# Reshaping an antibody interface against a CYTH domain

A surface that mixes charged and nonpolar side chains poses a double problem. A binder must cover the greasy patches while offering new partners to the charges from which it strips water. The CYTH domain-containing protein from the Terrabacteria group presented such a site to an antibody Fv. All structures and outcomes here were computed, so they describe predicted binding and not measurements.

Target sequence: MHHRPRDRSVECELKFRVAGPRDHARLRALLRKRGAKLEGKYDEENYRFDGPGKSTRHTTLRLRVLDGGPRGVLTAKGPAKFVGGVKVREETEVEVKDAHATLDLLAELGFRVEFTYNKHRAAWILDGVVTVTLDTLAFGSFVELEGPLEVLPEKARSLDFDPKNALKDSYSVLARKHLQTAKRPPAKSA

Starting Fv: VH: QVQLVESGGGVVRPGRSLRLSCAASGFTLRSYGMNWVRQAPGKGLEWVAYIYIDGRQKYYRDSVKGRFTISRDDSKNTLYLQMNSLRTEDTAVYYCARPKSYYLPGPDDEDDKDVWGLGTTVTVSS VL: DIVMTQSPLSLSVTPGEPASISCRSSQSELETPGFPSADWYLQKPGHSPQLLIYLDSNRASGVPDRFSGSGSGTEYTLKISRVEAEDVGVYYCMQKLGYRLTFGQGTKLEIK

Computed backbone of the complex, before any changes:
């Protein structure tokens, strides 16, 4: 997998919710049949920051802690645009050797952790060009495709995903919605 | 080099308490999630507890929840296991361990490799 | 709650012969979130455990290439192509679910 942090790049992705672990198992079997390679499997702890300045209101700042440390990935993402269902945004990423020290540094600079969410991720490389990730979060199971804008819709369809059904919300937005829903009493009765 | 050394084991009666220490050298303990793993005499390995890098998220095997507390002191580069209400079935050698990162194709260097301590013996008997 | 079941629990092997140890997870990939995989450890007599294989088939640094691993579904296998005297000890498979670890019962390998 060549999803390594870069100073600046354009991220293109499609995200799909799936019903559960059975859908992940089916996709793994299909990826193996297609000759895709497992690039990695890891747990992510995602820290979303709220910053002190007005300019940070247009930028998403996130630290991902990989497998409980020490390494992490610090990412600043610009606003999303959508092209044919594909989410497109600029991002700046840097790999950090000490995620805990990075948390401390950001706190000293006036950033605060707004919230966190956790994700288990298995990453596959398909046809040498598209990263397919199978993600499990507290609020569901998901599949993402990341790669060149011009190939993503076709690759998604080849895996039985309709690009028209791709989610527009980030995991951060979905996590926030989940927390808000969890605070309400269930609609149900005794 | 990178090393973990446990201490604080001993012989105690059921219902008593012990605190185990794990001194880390050659790396900064606070940068890593850490495990305690135990091995009863003549038995296999059994995971006990994990502490995440924030020092707050803690996970325990069910049989020790409420009795054991994993913690650390970053200024001393030391991991702890506080064991209360000890039972005879807690008799074991206790290891602290720094897990290997699963992430591929990660480097296999001193900062990423699996590291275990030498163990400290806890015997709970009347 | 995962249970990891190893087979056999004991092996007696002539030096130079192959050995194979299997491990089965009670975790169903169809019912449980996550991607199932297994790691393998060797505990030599009088020593702490050491990692041999991670994520089914990757050798840890310094592990000889006569050790290999594989996995499919909930079944995992460790193979030693030619057993040597230094391979004596207890072999454990392990599976991680979140940050919880589950070890198999262990397989004791001895030399005939």
């Amino acid at each position: 997998m060549h999803h390594r942090p870069r100073d600046r790049s354009v991220e293109c992705e499609l995200k799909f919710r799936v019903a559960g672990p059975r859908d992940h198992a089916r996709l793994r079997a299909l990826l193996r049949k297609r000759g895709a390679k497992l690039e990695g499997k890891y747990d992510e702890e995602n820290y979303r920051f709220d910053g002190p300045g007005k300019s940070t209101r247009h930028t998403t700042l996130r630290l991902r802690v990989l497998d409980g440390g020490p390494r992490g990935v610090l990412t600043a993402k610009g606003p999303a645009k959508f092209v044919g269902g594909v989410k497109v945004r600029e991002e700046t990423e840097v790999e950090v050797k000490d995620a805990h020290a990075t948390l401390d540094l950001l706190a000293e600079l006036g950033f605060r952790v707004e919230f966190t969410y956790n994700k288990h991720r298995a990453a596959w490389i398909l046809d040498g060009v598209v990263t397919v990730t199978l993600d499990t979060l507290a609020f569901g199971s998901f599949v993402e495709l990341e790669g060149p804008l011009e190939v993503l819709p076709e690759k998604a369809r080849s895996l039985d995903f309709d690009p028209k059904n791709a989610l527009k919300d980030s995991y951060s937005v979905l996590a926030r919605k989940h927390l808000q829903t969890a605070k309400r009493p269930p609609a149900k009765s005794a | 080099q990178v090393q973990l050394v446990e201490s604080g084991g001993g012989v105690v009666r059921p219902g008593r308490s012990l605190r185990l220490s794990c001194a880390a050298s050659g790396f900064t303990l606070r940068s890593y999630g850490m495990n305690w793993v135990r091995q009863a005499p003549g038995k296999g390995l059994e995971w006990v507890a994990y502490i995440y890098i924030d020092g707050r998220q803690k996970y325990y095997r069910d049989s020790v929840k409420g009795r054991f507390t994993i913690s650390r002191d970053d200024s001393k580069n030391t991991l702890y296991l506080q064991m209360n209400s000890l039972r005879t079935e807690d008799t074991a050698v206790y290891y602290c361990a720094r897990p290997k990162s699963y992430y591929l194709p990660g480097p296999d260097d001193e900062d990423d490799k699996d590291v275990w301590g030498l163990g400290t013996t806890v015997t709970v008997s009347s | 709650d995962i249970v990891m079941t190893q087979s056999p629990l004991s092996l007696s092997v002539t030096p130079g012969e192959p050995a194979s140890i299997s491990c089965r997870s009670s975790q169903s990939e169809l019912e449980t979130p996550g991607f199932p995989s297994a790691d393998w450890y060797l505990q030599k007599p009088g020593h702490s455990p050491q990692l041999l294989i991670y994520l089914d088939s990757n050798r840890a640094s310094g592990v000889p290439d006569r050790f290999s691993g594989s996995g499919s579904g909930t079944e995992y296998t460790l193979k030693i192509s030619r057993v040597e005297a230094e391979d004596v000890g207890v072999y454990y498979c392990m599976q991680k679910l979140g940050y919880r670890l589950t070890f198999g019962q262990g397989t004791k390998l001895e030399i005939k």

Binder residues carry the prefix H: or L: for the heavy or light chain, and target residues carry none. Numbering runs sequentially along each chain and follows no antibody scheme.

In the starting model, the heavy chain lay against the target loop from D67 to R71 and the helix bearing H100 and D104. The light chain reached the helical R22 and R28 and strand residues such as K41, D43 and W124. Each round modified the current lead, the best design up to that point.

## Round 1: H:Y52F

The substitution H:Y52F in CDR-H2 was predicted to be advantageous. Tyrosine had hydrogen-bonded to E45 and rested against E45 and G68. Phenylalanine, lacking the hydroxyl, gave up that bond and lay against E45 and N118. Nearby, H:D54 gained a hydrogen bond to Y47 and H:I53 reached A99, while L:Y99 left G68. Removing the hydroxyl may have let the loop settle more favorably. This variant became the current lead.

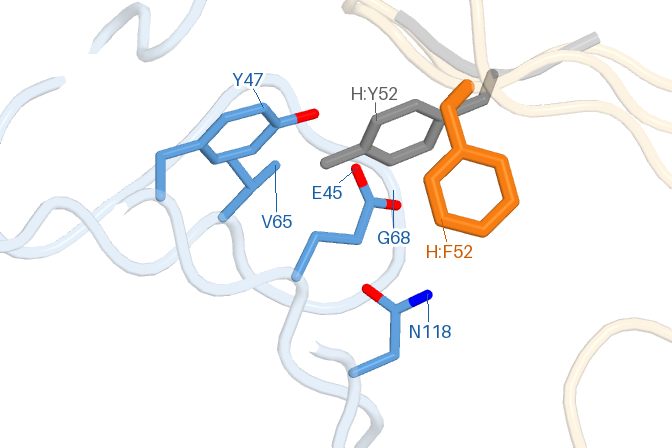
H:Y52F is shown with E45, Y47, G68 and N118, with the old side chain gray, the new one orange and target residues blue. In every panel, a dashed line is a polar contact in that particular model; the text counts only contacts that most of the models share.

## Round 2: L:K96Y

The calculation strongly disfavored L:K96Y in CDR-L3. Lysine had formed a salt bridge with D43, whereas tyrosine leaned on the same aspartate and hydrogen-bonded to it. A rigid, neutral ring was probably a poor replacement for a flexible cation in these acidic surroundings. The lysine stayed.

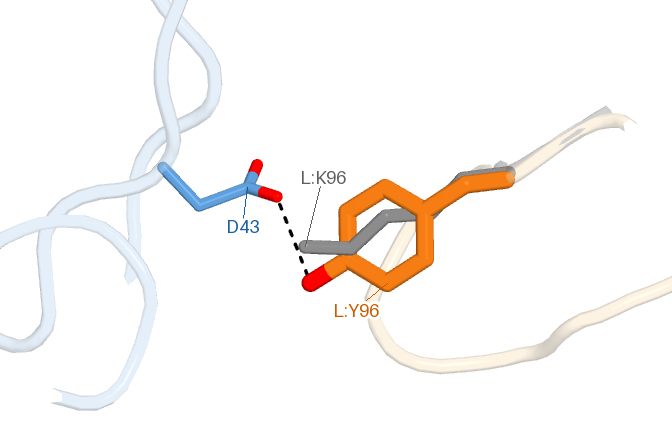
L:K96Y is shown beside target residue D43.

## Round 3: H:S31E

H:S31E in CDR-H1 was expected to reduce affinity sharply. Serine had made a hydrogen bond to D98, but the variant could not be placed reliably on the target, so its contacts were unknown. One plausible cause was repulsion between the new carboxylate and D98. The current lead was unchanged.

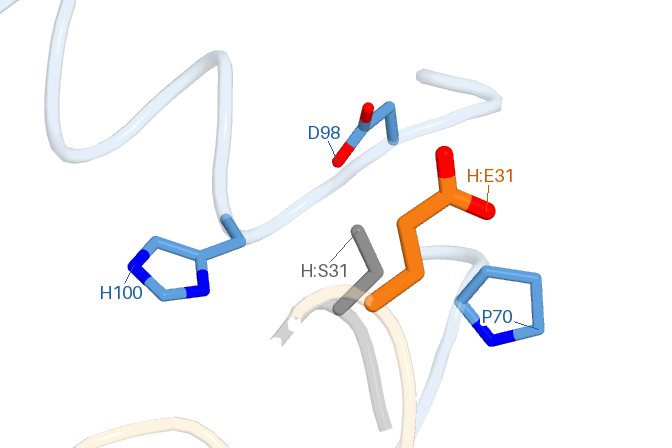
H:S31E is shown with target residues P70, D98 and H100.

## Round 4: L:F35Y

Adding a hydroxyl in CDR-L1 through L:F35Y was predicted to be tolerated, with no clear gain. Phenylalanine had nestled among R28, L38, K41 and W124. Tyrosine still met L38 and W124 and kept the backbone hydrogen bond to K41, but no longer packed against R28 or K41. New backbone hydrogen bonds, from L:T32 to R28 and from L:G34 to H24, may have offset that loss. The substitution was not carried forward.

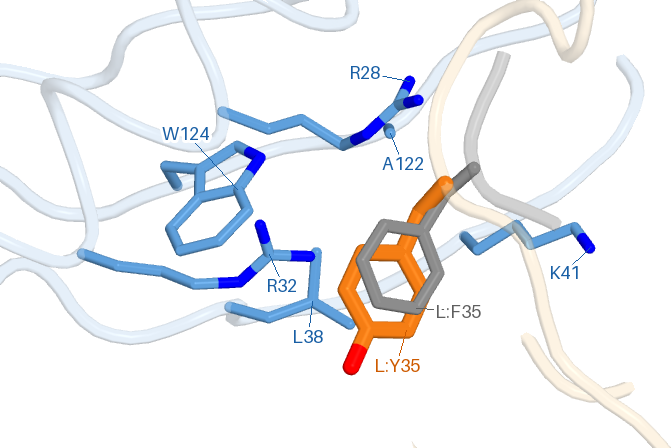
L:F35Y is shown among target residues R28, L38, K41 and W124.

## Round 5: H:Y102N, H:G106Y and L:G98F

A variant combining H:Y102N and H:G106Y in CDR-H3 with L:G98F in CDR-L3 was predicted to bind more tightly. H:N102 preserved the backbone hydrogen bond to D67. H:G106 had lacked a steady partner, and its tyrosine replacement lay against R71. L:G98 had only grazed D43, whereas phenylalanine covered H120 and T136.

CDR-L1 also gained contacts with P21, R22 and A25, although H:Y103 lost its backbone bond to D67 and L:K96 its salt bridge to D43. Filling vacant space with rings was a reasonable explanation, but no single substitution could be credited. All three entered the current lead.

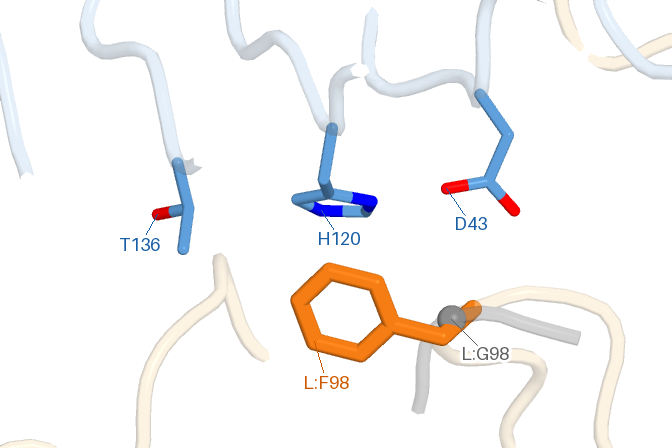
L:G98F is shown with target residues D43, H120 and T136.

## Round 6: H:L104W

H:L104W in CDR-H3 was expected neither to help nor to hurt. Leucine had merely brushed E39 and G40, while tryptophan spread across L66, R71, G72, V73 and E95. Elsewhere, H:R72 gained a hydrogen bond to H100 and L:E29 lost contact with A25. The contacts did not explain why the broader footprint brought no benefit. Leucine was retained.

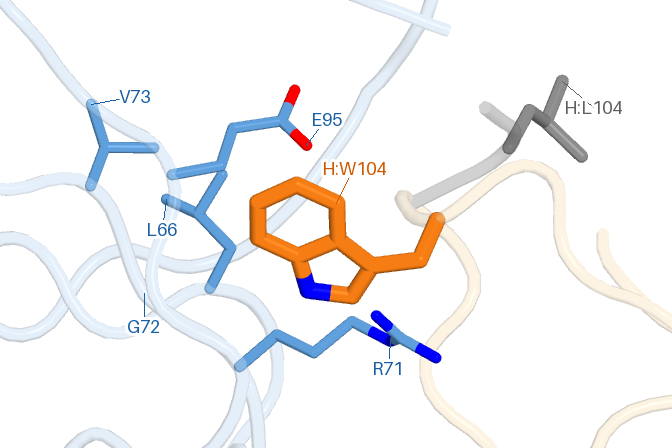
H:L104W is shown with target residues L66, R71, V73 and E95, with the old binder laid onto the new pose.

## Round 7: L:L30Y

The CDR-L1 substitution L:L30Y was expected to enhance affinity. Like leucine, tyrosine rested on R22 and shared a backbone-to-backbone hydrogen bond with it, but the ring also reached A25, about one helical turn away. In CDR-H3, H:S101 gained a hydrogen bond to D67 and H:N102 paired its backbone with that of K41, while H:D109 lost a salt bridge to R71. Both the wider coverage of the helix and these distant adjustments may have contributed. The variant became the current lead.

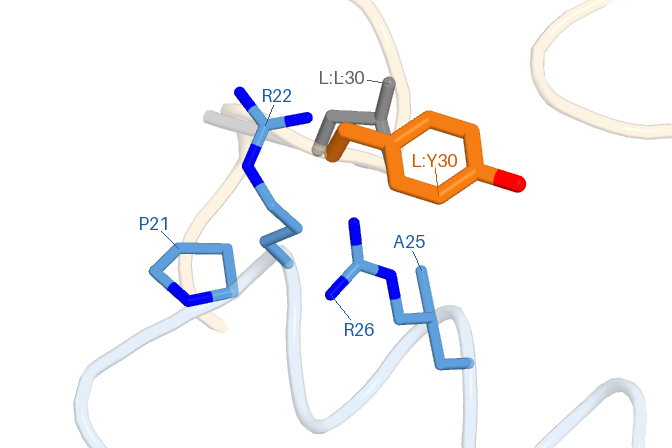
L:L30Y is shown with target residues P21, R22, A25 and R26.

## Round 8: H:Q57S, H:N102D and L:Y30H

Together, H:Q57S, H:N102D and L:Y30H were predicted to be severely damaging. The Fv adopted a different pose. In CDR-H2, H:Q57 had hydrogen-bonded to N118, whereas serine lay against R71. H:N102 had bonded to K41 and D67, but aspartate only skimmed D43. Histidine kept none of the hold that L:Y30 had on R22 and A25.

An added negative charge near D43 and D67 may have been unfavorable, although three substitutions and a changed pose left the cause uncertain. None was kept.

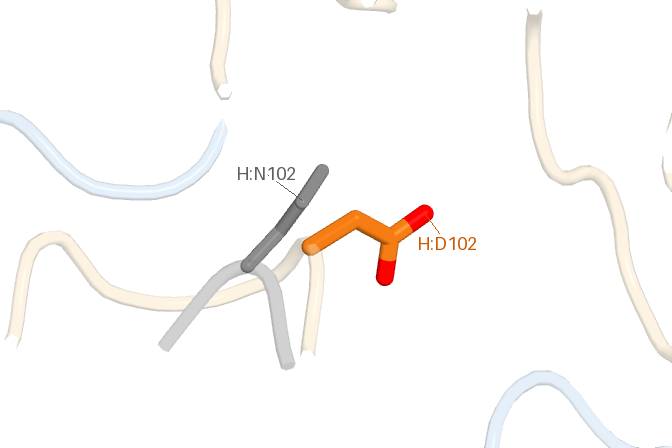
H:N102D is shown with the old binder laid onto the new pose and no target residue close enough to draw.

## Round 9: H:Y103S

With H:Y103S in CDR-H3, the Fv was predicted to bind more weakly. Tyrosine had spanned the strand residues E39, Y42 and L66. Serine reached only Y42 among these, though it added hydrogen bonds to D67. H:N102 lost its hold on K41 and H:P105 left E39, while H:D109 regained its salt bridge to R71. The new polar contacts apparently could not replace a ring that covered the strands and perhaps steadied its neighbors. Tyrosine stayed.

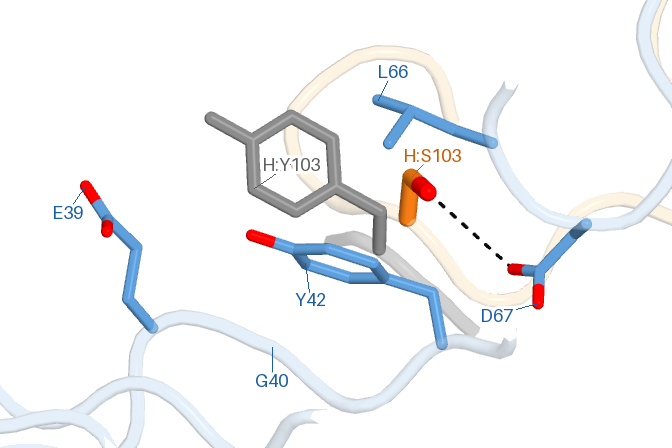
H:Y103S is shown with target residues E39, Y42, L66 and D67.

## Round 10: H:F52T, L:E29W and L:T32W

The combination of H:F52T with L:E29W and L:T32W in CDR-L1 was disfavored by the calculation. H:T52 still touched E45. L:W29 kept the contact with A25 but forfeited glutamate's salt bridge to R28. L:T32 had scarcely reached P21, and tryptophan only grazed P21 and K41.

Hydrogen bonds appeared from H:Y59 to N118 and from H:Y106 to E95, while those from H:S101 to D67 and from H:N102 to K41 disappeared. The large rings seemed to add little in return for the lost charge pair, but the individual effects could not be separated. The current lead stood.

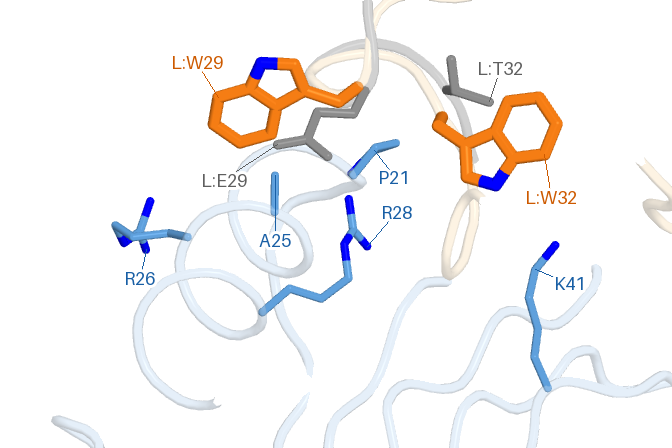
L:E29W and L:T32W are shown with target residues P21, A25, R28 and K41.

## Round 11: L:K96R

L:K96R left the predicted affinity essentially unchanged. In the current lead, lysine made a backbone hydrogen bond to K41 and a salt bridge to D67. Arginine reproduced both and also packed against D67. Set beside the tyrosine result, this suggested that positive charge mattered more here than the exact shape of the cation. Lysine was retained.

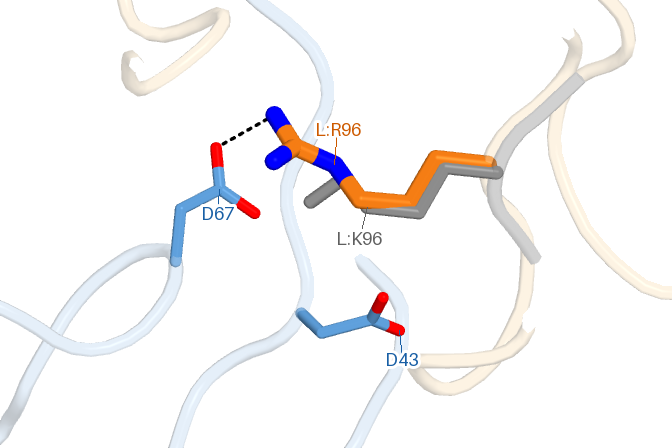
L:K96R is shown with target residues D43 and D67.

## Round 12: H:P105F, L:T32I and L:F35K

Introducing H:P105F, L:T32I and L:F35K was expected to hurt binding greatly. H:F105 kept proline's contact with E39 and added M1, while L:I32, like threonine, hardly met P21. L:F35 had sat among R28, L38, K41, A122 and W124. Lysine packed against R28 alone, keeping the backbone bond to K41 but losing the one to H120.

H:Y103 and H:L104 also lost contacts with E39, although CDR-H3 gained polar links to E95 and R71. Withdrawing a ring from a largely nonpolar pocket was a likely cost, but removing proline could also have loosened CDR-H3. The variant was set aside.

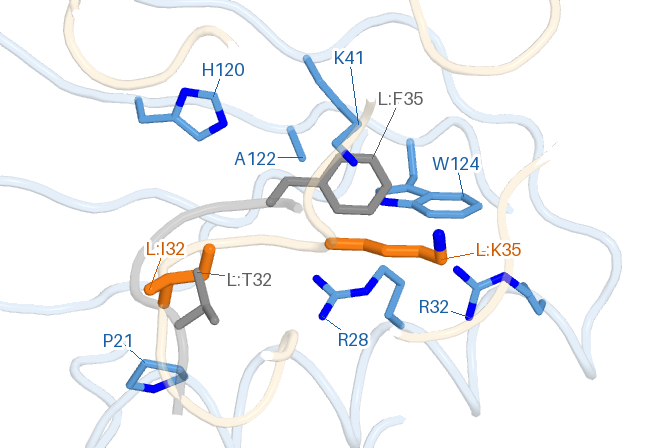
L:F35K and L:T32I are shown with target residues P21, R28, K41, H120, A122 and W124.

## Round 13: H:F52M, H:Q57K and L:G34R

The calculation heavily disfavored the trio H:F52M, H:Q57K and L:G34R. Methionine maintained the contact with E45. H:K57 traded glutamine's hydrogen bond to N118 for one to T116 and a salt bridge with E45. L:G34 had lightly touched R28, H120 and T136, whereas arginine found no stable partner.

The bonds from H:S101 to D67 and from H:N102 to K41 were again lost. Replacing a loop glycine with a bulky cation near R28 may have caused strain or repulsion, though this was not tested alone. The current lead was kept.

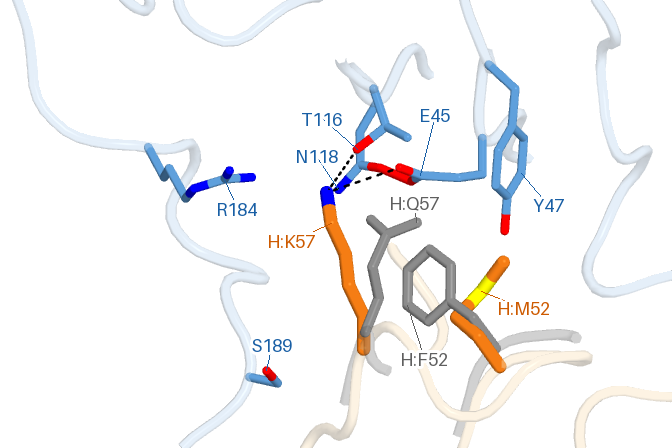
H:Q57K and H:F52M are shown with target residues E45, Y47, T116 and N118.

## Round 14: H:L104T

H:L104T was expected to reduce affinity. In the current lead, leucine lay against E39 and the two backbones were hydrogen-bonded. Threonine made no lasting contact. H:S101 let go of D67 and H:N102 lost its backbone bond to K41, while H:Y103 gained contacts with R71 and E95. Since tryptophan had been tolerated in an earlier lead, the position seemed to suit a sizable nonpolar residue better than a small, polar, beta-branched one. Leucine remained.

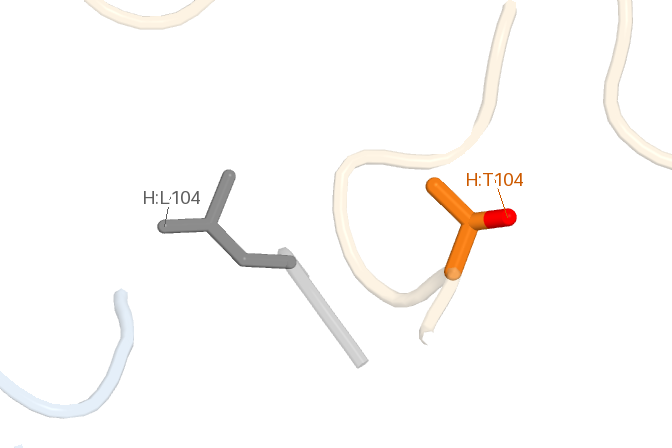
H:L104T is shown with the old binder laid onto the new pose and no target residue near enough to draw.

## Round 15: H:R30Q

The CDR-H1 substitution H:R30Q was predicted to be highly damaging. Arginine had lain against H100 and formed a salt bridge with D104. No dependable arrangement emerged for the glutamine variant, so loss of that charge pair was only an inferred cause. Arginine was kept.

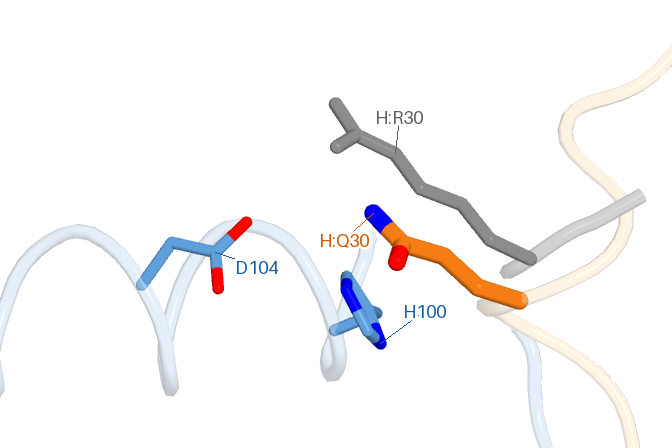
H:R30Q is shown with target residues H100 and D104, with the variant laid onto the earlier design's pose.

## The resulting design

The best design was the lead from round 7, which carried H:Y52F, H:Y102N, H:G106Y, L:L30Y and L:G98F. It was predicted to bind far more tightly than the starting Fv, and its interface was modelled with confidence.

Final Fv: VH: QVQLVESGGGVVRPGRSLRLSCAASGFTLRSYGMNWVRQAPGKGLEWVAYIFIDGRQKYYRDSVKGRFTISRDDSKNTLYLQMNSLRTEDTAVYYCARPKSNYLPYPDDEDDKDVWGLGTTVTVSS VL: DIVMTQSPLSLSVTPGEPASISCRSSQSEYETPGFPSADWYLQKPGHSPQLLIYLDSNRASGVPDRFSGSGSGTEYTLKISRVEAEDVGVYYCMQKLFYRLTFGQGTKLEIK

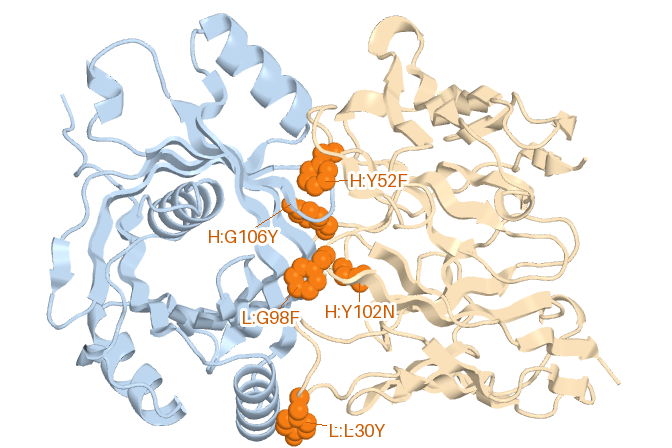
The whole final complex is shown with the target pale blue, the binder pale orange and side chains that differ from the start as orange spheres.

## What this target wanted from a binder

The predictions favored complementary partners for the target's acids: arginine at H:30 for D104, a small hydrogen-bonding serine at H:31 for D98, and lysine or arginine at L:96 near D43 and D67.

They also favored rings across the strands and helices. These included phenylalanine at H:52 beside E45, tyrosine at H:103 over Y42 and L66, tyrosine at L:30 on R22 and A25, and either residue at L:35 against L38 and W124. H:Y106 and L:F98 were favored as part of a group with H:N102, and H:104 suited a large nonpolar side chain.

The calculation argued against placing an acid beside D98, neutralizing H:R30 or L:K96, and shrinking H:Y103 or H:L104. Extra bulk or a new salt bridge did not ensure a predicted gain, and several disfavored variants acquired such features while loosening the hold of CDR-H3 on E39, K41 or D67.